# Ranking minibinder variants against a bacterial DUF4391 domain-containing protein

Target, a DUF4391 domain-containing protein: MYGLPISTERKRQLPKKAIYAKFDLTTAQREGFDADVARIDIVAVVSSATIPALSEGVEVKEFYVLDVHMKRRKYDAKNILLLTRLIAQNMVFALRYEDQVQFAIFHTRLFTTAWQTAEQATLPLSGLNLDAVWENIVKAIGHIEVTDGQTLTEQIADNDQRAKLLAQIATLERKMANEKQPRRKREYFEQIKKLKEQI

Starting binder: GMSKEMELDVFMLMLLAPGDKPDDSNELTDEKAAGVAKRHGLDEDKLKQAARDLAKAVQAGPLKGEEEIAFYKRQWDLLKALAEEFKL

Structure prediction before any mutation:
Amino acid sequence: MYGLPISTERKRQLPKKAIYAKFDLTTAQREGFDADVARIDIVAVVSSATIPALSEGVEVKEFYVLDVHMKRRKYDAKNILLLTRLIAQNMVFALRYEDQVQFAIFHTRLFTTAWQTAEQATLPLSGLNLDAVWENIVKAIGHIEVTDGQTLTEQIADNDQRAKLLAQIATLERKMANEKQPRRKREYFEQIKKLKEQI
Amino acid sequence: GMSKEMELDVFMLMLLAPGDKPDDSNELTDEKAAGVAKRHGLDEDKLKQAARDLAKAVQAGPLKGEEEIAFYKRQWDLLKALAEEFKL
Repeated sequence: MYGLPISTERKRQLPKKAIYAKFDLTTAQREGFDADVARIDIVAVVSSATIPALSEGVEVKEFYVLDVHMKRRKYDAKNILLLTRLIAQNMVFALRYEDQVQFAIFHTRLFTTAWQTAEQATLPLSGLNLDAVWENIVKAIGHIEVTDGQTLTEQIADNDQRAKLLAQIATLERKMANEKQPRRKREYFEQIKKLKEQI
Repeated sequence: GMSKEMELDVFMLMLLAPGDKPDDSNELTDEKAAGVAKRHGLDEDKLKQAARDLAKAVQAGPLKGEEEIAFYKRQWDLLKALAEEFKL
């Protein structure tokens, strides 16, 4: 499944009621989660025990692949983020709707793939140890390129800061385009110039 | 008390452990228990047995008349009690 070795395959439900019994969710959180998520299954455990050729990492000793059977294709990402906050385990989510799957993974924030045919969906298991395999999965799901001399976390932080600055610039560009007063229009221009220097 | 990380490690171990089904294997449970015990400084043999006992309880399901959420709360309480025996 997902191109993973059969030795990693499991079939164990993670019951929603067990989650609700452990964690103090509001009624709104529980109902929102139930509206999006029908069932959660642990479908793979990736470790040196399930793949003997794969060494443990310093940070990553194992990770889980969870099938999350969705009730609808357009879901609230907060419900997947809720799982990442409640369960402190390394998890790759396979969000399933009908015959399609979207991979999701949390590393500083939630990354997702596009929806794809579940039969064709695969996860990369490239890397010398579980730290490298985990990082390669995050990079694959998030479409992240790490520049020389940076860690994955540093690259994500830089990408996020750049995205934040670009969003601020776009907002100011819209304001400047709608501004009729020359002095205020020039003020927007200077603000945009200053933000662009920070990119 | 028991750290949230240890509770979740033991919970995941409990979920992955085989029950009393004829085709189940304890080998994965034993391997996972050894890892969890090493990470948290726990008694490995006690943890293995606790994981199997909790898996059996989960697979047996709610008592007659017990609501499902109350059943899982009782399983979480049992897990906490067993973790306290491990001197956490």

Every structure and outcome here comes from computational prediction, with nothing measured at the bench.

1. The starting binder is the first parent sequence, and it receives Phe11Ile, Asp24Gln and Lys32Ser. Phe11 rests on target Ala18, Asp24 has no stable partner, and Lys32 makes a salt bridge to target Glu62 and a hydrogen bond to target Tyr64. The variant ranks lower. The binder shifts, Ile11 holds no lasting contact and Ser32 only grazes Tyr64. Shorter side chains probably fail to reach, though no single swap can be blamed.

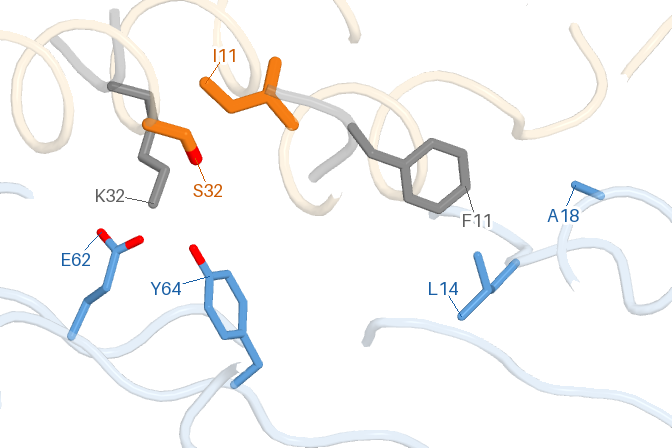
Lys32Ser and Phe11Ile with target Ala18, Glu62 and Tyr64; old side chains are gray, new ones orange and target residues blue. Each close-up shows one of several predicted models, with close polar atoms joined by dashes; the text follows the consensus of the predictions, so the two can differ.

2. Leu16Asp replaces a leucine lying against target Ile42, Val45 and Tyr64, while Glu31Ala replaces a glutamate that brushes target Ala49. The modelled interaction gets weaker. Asp16 pairs with target Arg10, and Ala31 has no partner. The salt bridge may not repay the cost of putting a charge beside a hydrophobic patch.

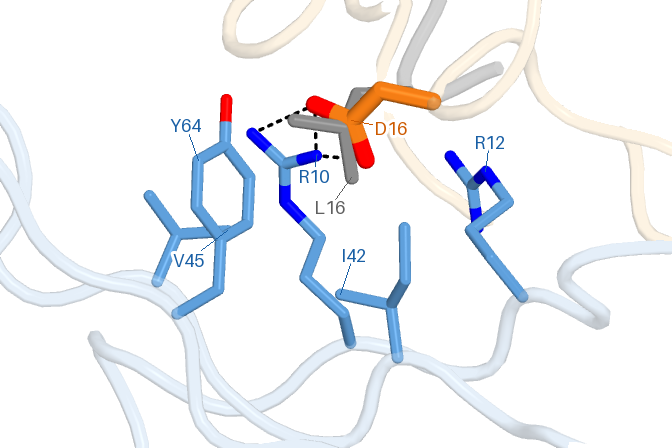
Leu16Asp with target Arg10, Ile42, Val45 and Tyr64.

3. Phe11Ser and Glu68Gln alter residues that touch target Ala18 and Lys17, respectively. This variant ranks far lower. It cannot be placed reliably on the target, so its contacts are unknown. Losing the large aromatic ring is a plausible cause, consistent with variant 1.

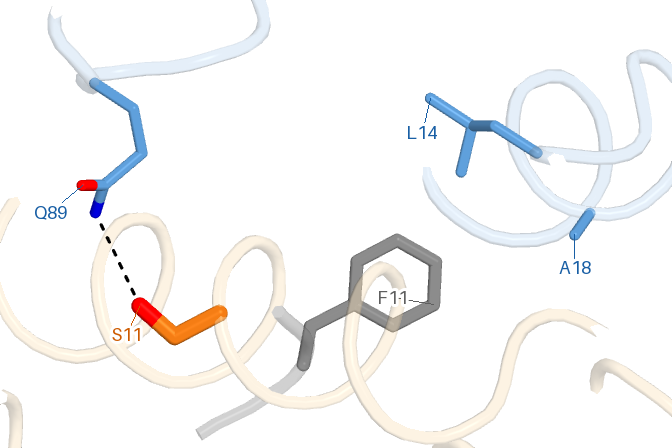
Phe11Ser with target Leu14, Ala18 and Gln89.

4. Leu15Val, Tyr72Asp and Trp76Glu come together. Leu15 meets target Leu14 and Ile42 and makes a backbone hydrogen bond to target Arg12. Tyr72 covers target Pro15, Lys17 and Ala18, while Trp76 lies on target Ala21 and Lys22 and bonds to the Ala18 backbone. Predicted binding is much weaker, with no dependable arrangement of the complex. Trading aromatics for acids probably removes too much packing surface.

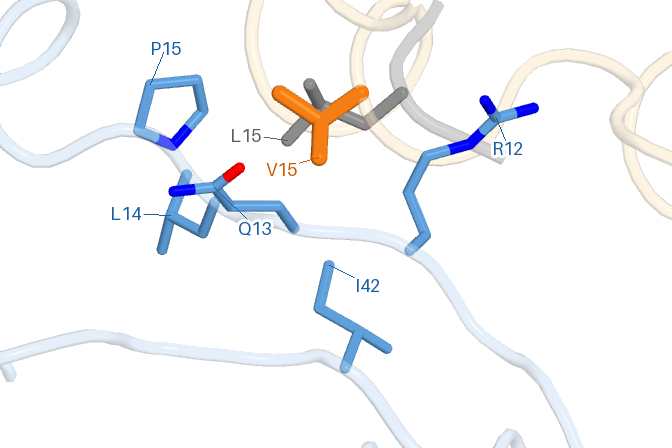
Leu15Val with target Arg12, Leu14 and Ile42.

5. Tyr72Gln alone changes the residue covering target Pro15, Lys17 and Ala18. The swap is expected to hurt badly, and the binder's placement becomes uncertain. Glutamine can still form hydrogen bonds, which suggests that tyrosine's broad ring is what matters against this target helix.

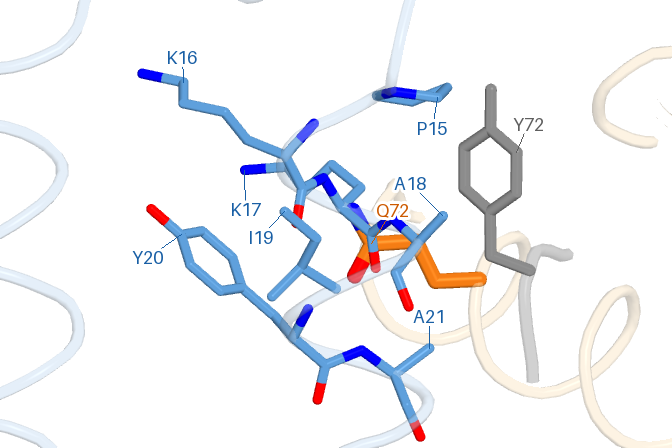
Tyr72Gln, overlaid on the parent's pose, with target Pro15, Lys17 and Ala18.

6. Met12Lys changes a side chain nestled against target Tyr64 and Gln89. The variant is predicted to bind more weakly. Lys12 forms a salt bridge with target Glu62 and a hydrogen bond with Tyr64, but the binder moves and its Asp9 loses a hydrogen bond to Gln89. Uncharged methionine seems to seat the helix better.

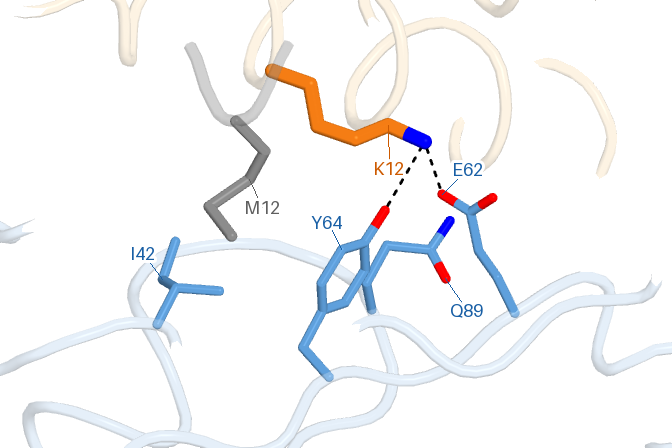
Met12Lys with target Glu62, Tyr64 and Gln89.

7. Leu8Asn puts a small amide where leucine touches target Ala88. The variant ranks far higher and becomes the parent sequence. Asn8 keeps that contact, while binder Phe11 gains target Ile19 and binder Leu15 moves from target Leu14 to Ala18 and Ile19. The smaller, polar residue may let the helix settle so that its hydrophobic neighbors fit better.

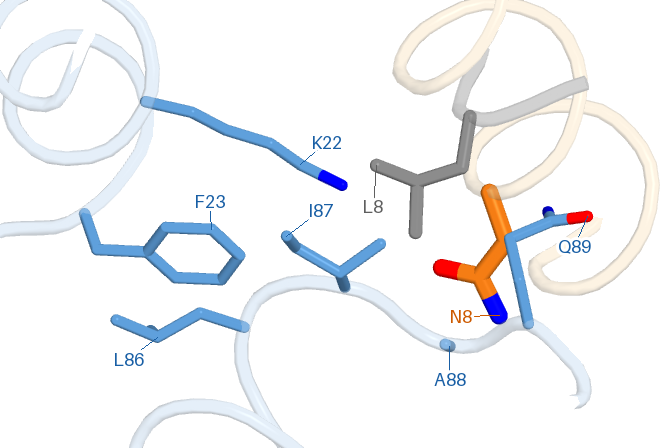
Leu8Asn with target Lys22, Ala88 and Gln89.

8. Leu15Ile is paired with Lys73Thr. Leu15 now sits among target Ala18, Ile19 and Ile87, and Lys73 leans on target Ala21. The modelled interaction weakens sharply. Ile15 touches target Leu14 instead, Thr73 scarcely reaches Ala21, and binder Phe11 loses Ile19. Isoleucine branches close to the backbone and may fit poorly here, although either swap could be responsible.

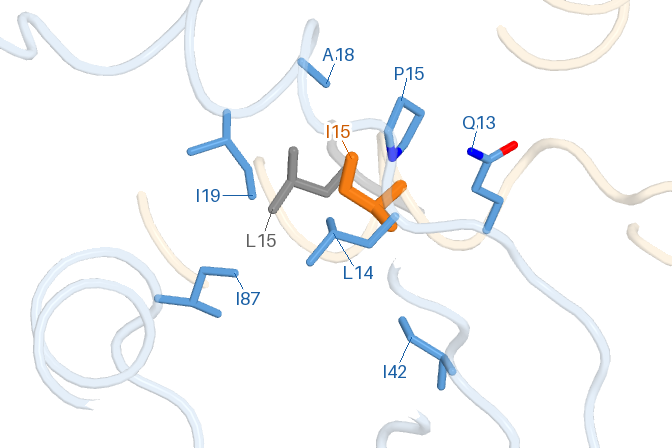
Leu15Ile with target Leu14, Ala18, Ile19 and Ile87.

9. Leu16Ser and Glu68Asp shorten two side chains. In this parent, Leu16 makes a backbone hydrogen bond to target Arg12, and Glu68 lies against target Lys17 in a salt bridge. The ranking is essentially unchanged, and the parent sequence stays. Both new residues preserve those contacts, probably because a backbone bond needs no particular side chain and aspartate retains the negative charge.

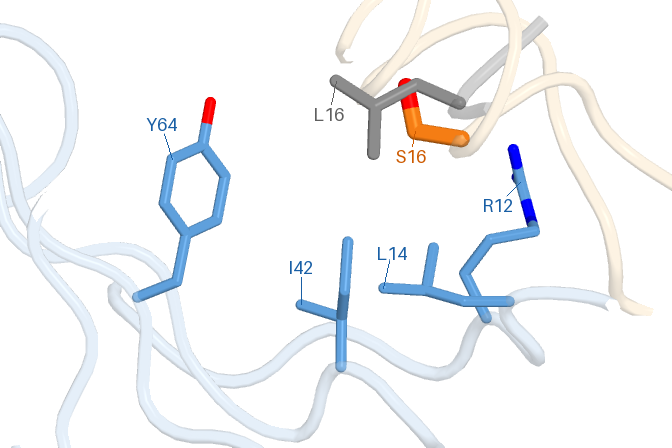
Leu16Ser with target Arg12, Leu14 and Ile42.

10. Leu16Asp returns, accompanied by Asp20Tyr. Leu16 has its backbone bond to target Arg12, while Asp20, in a binder loop, has no lasting contact. Together the swaps are expected to hurt considerably. Asp16 forms salt bridges with target Arg10 and Arg12, and Tyr20 finds no partner. Binder Glu31 and Thr29 lose their bonds to those arginines, so the new acid may be competing with existing interactions.

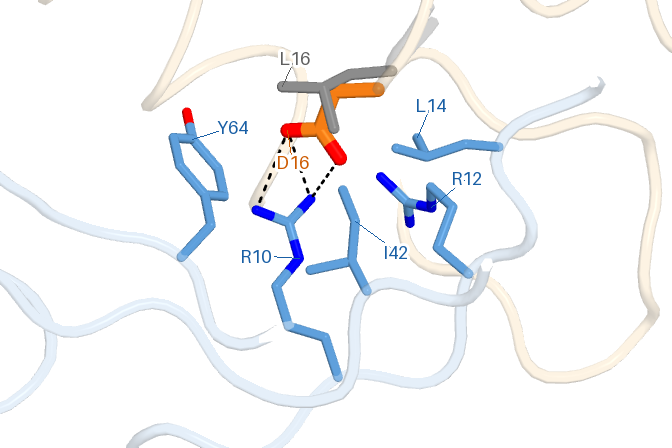
Leu16Asp with target Arg10, Arg12 and Ile42.

11. Asn8His, Leu16Pro and Tyr72Arg change the residues contacting target Ala88, Arg12, and Lys17 with Ala18, respectively. The variant ranks far lower and has no trustworthy docking position. Proline may distort the first binder helix, and arginine replaces an aromatic ring with a positive charge near Lys17, but the effects cannot be separated.

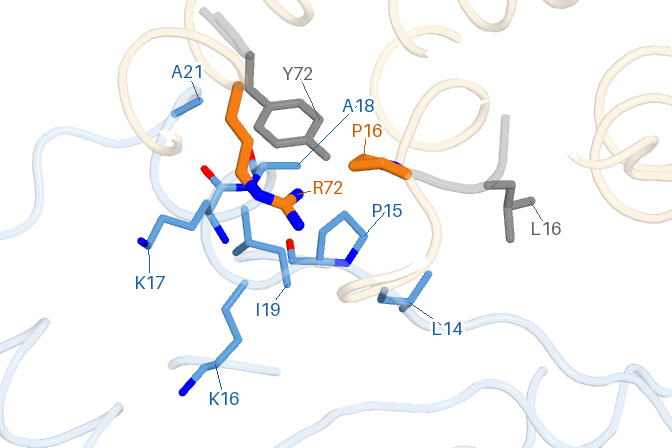
Tyr72Arg and Leu16Pro, overlaid on the parent's pose, with target Leu14, Pro15, Lys17 and Ala18.

12. Asp24Glu lengthens a loop residue with no stable contact, and Glu31Arg reverses a charge paired with target Arg10. Predicted to bind more tightly, this variant becomes the parent sequence. The swapped residues do not explain why: Glu24 remains unpaired and Arg31 sits near the like-charged Arg10. The benefit may be indirect, since binder Pro18 now touches target Pro15, and binder Asp20 and Lys73 gain salt bridges to target Arg12 and target Asp24.

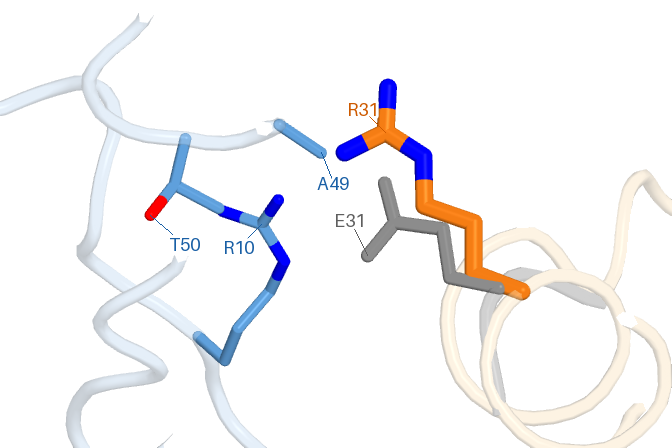
Glu31Arg with target Arg10, Ala49 and Thr50.

13. Leu15Met alone changes the residue seated among target Ala18, Ile19 and Ile87. The modelled interaction gets much weaker. Met15 lies on target Leu14 instead, and binder Asn8 and Asp9 lose hydrogen bonds to target Lys22 and Gln89. Isoleucine ends up on Leu14 too, suggesting that this site needs leucine's shape as well as its hydrophobicity.

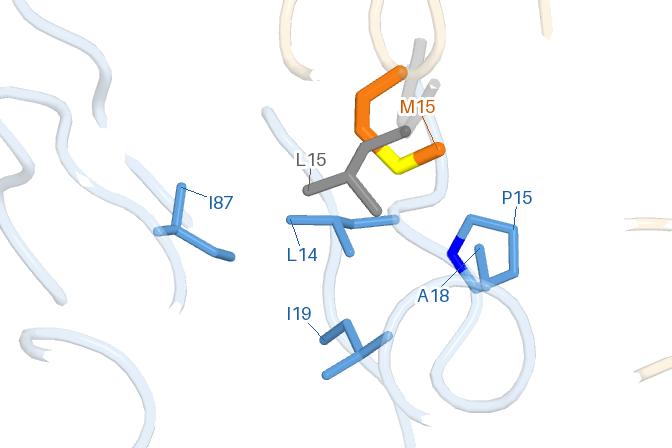
Leu15Met with target Leu14, Ala18, Ile19 and Ile87.

14. Glu27Ile and Leu28Phe fall in the second binder helix, where Glu27 pairs with target Arg10 and Leu28 rests on target Arg12. The variant ranks lower. Phe28 reaches target Arg10 and Val45, but Ile27 has no steady partner and binder Lys32 loses its hydrogen bond to target Gln89. The added packing apparently fails to offset the lost polar contacts.

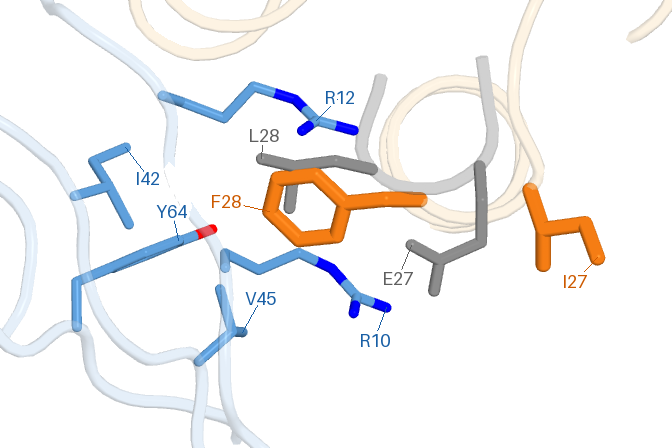
Leu28Phe and Glu27Ile with target Arg10, Arg12 and Val45.

15. Lys73Phe replaces a lysine that touches target Ala21 and forms a salt bridge with target Asp24. Predicted binding falls steeply, leaving no reliable model of the complex. A rigid, uncharged ring cannot keep the salt bridge and may also crowd the target helix.

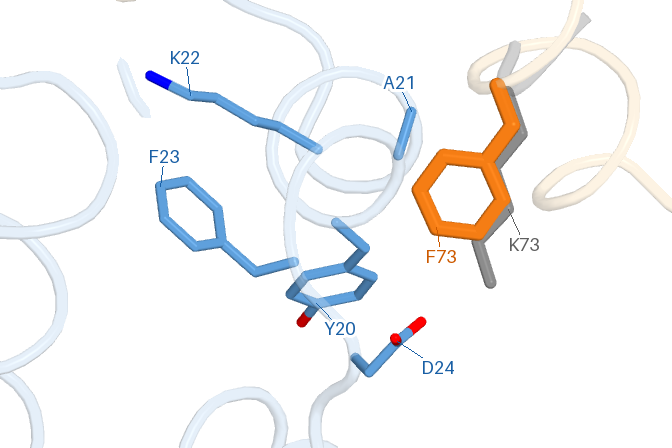
Lys73Phe, overlaid on the parent's pose, with target Ala21 and Asp24.

16. Leu16Ile, Pro18Ala and Asp20Gln cluster around the end of the first binder helix. Leu16 and Asp20 hold target Arg12 by a backbone bond and a salt bridge, respectively, and Pro18 touches target Pro15. The combination is expected to help and is kept. Ile16 retains the backbone bond and adds target Ile42, binder Ala18 still meets Pro15, and Gln20 lies along Arg12. Binder Phe11, Met14 and Lys21 gain target Phe23, Ala18 and Gln13, respectively. Removing proline may relax the helix, but no swap is tested alone.

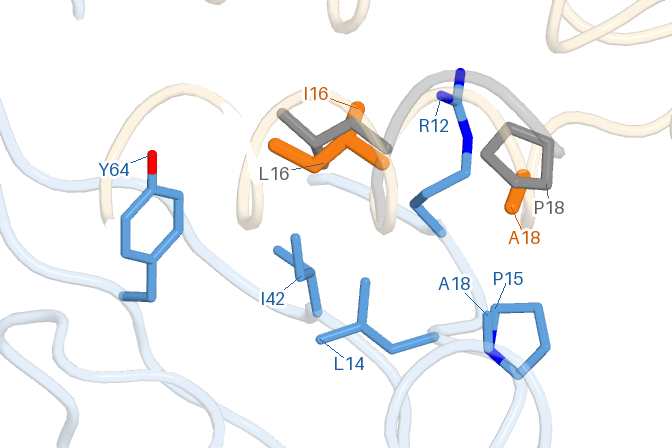
Leu16Ile and Pro18Ala with target Arg12, Pro15 and Ile42.

Variant 16 is the best overall and ranks far above the start, carrying Leu8Asn, Leu16Ile, Pro18Ala, Asp20Gln, Asp24Glu and Glu31Arg.

Final binder: GMSKEMENDVFMLMLIAAGQKPDESNELTDRKAAGVAKRHGLDEDKLKQAARDLAKAVQAGPLKGEEEIAFYKRQWDLLKALAEEFKL

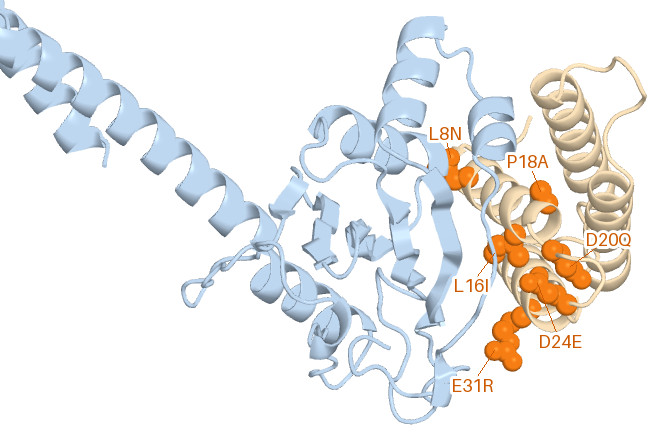
The final complex, with the target pale blue, the binder pale orange and side chains that differ from the start as orange spheres.

The predictions favor a binder whose first helix presents a closely fitted hydrophobic face: Phe11 against target Ile19 and Phe23, Met12 against target Tyr64 and Ile87, and specifically leucine at position 15, against target Ala18, Ile19 and Ile87. Beside them, small, polar Asn8 is much preferred to leucine. On the fourth helix, they favor aromatic Tyr72 over target Lys17 and Ala18, and lysine at 73. Trp76 and an acid of either length at 68 also make contacts, though neither position is tested alone. Around this core, binder Glu27 and Lys32 complement the charges of target Arg10 and Glu62.

Binder position 16 accepts serine or isoleucine in the combinations tried, whereas variants with aspartate or proline there rank lower. The predictions also argue against removing the interface aromatics, reshaping Leu15, or giving up hydrophobic packing merely to gain a salt bridge.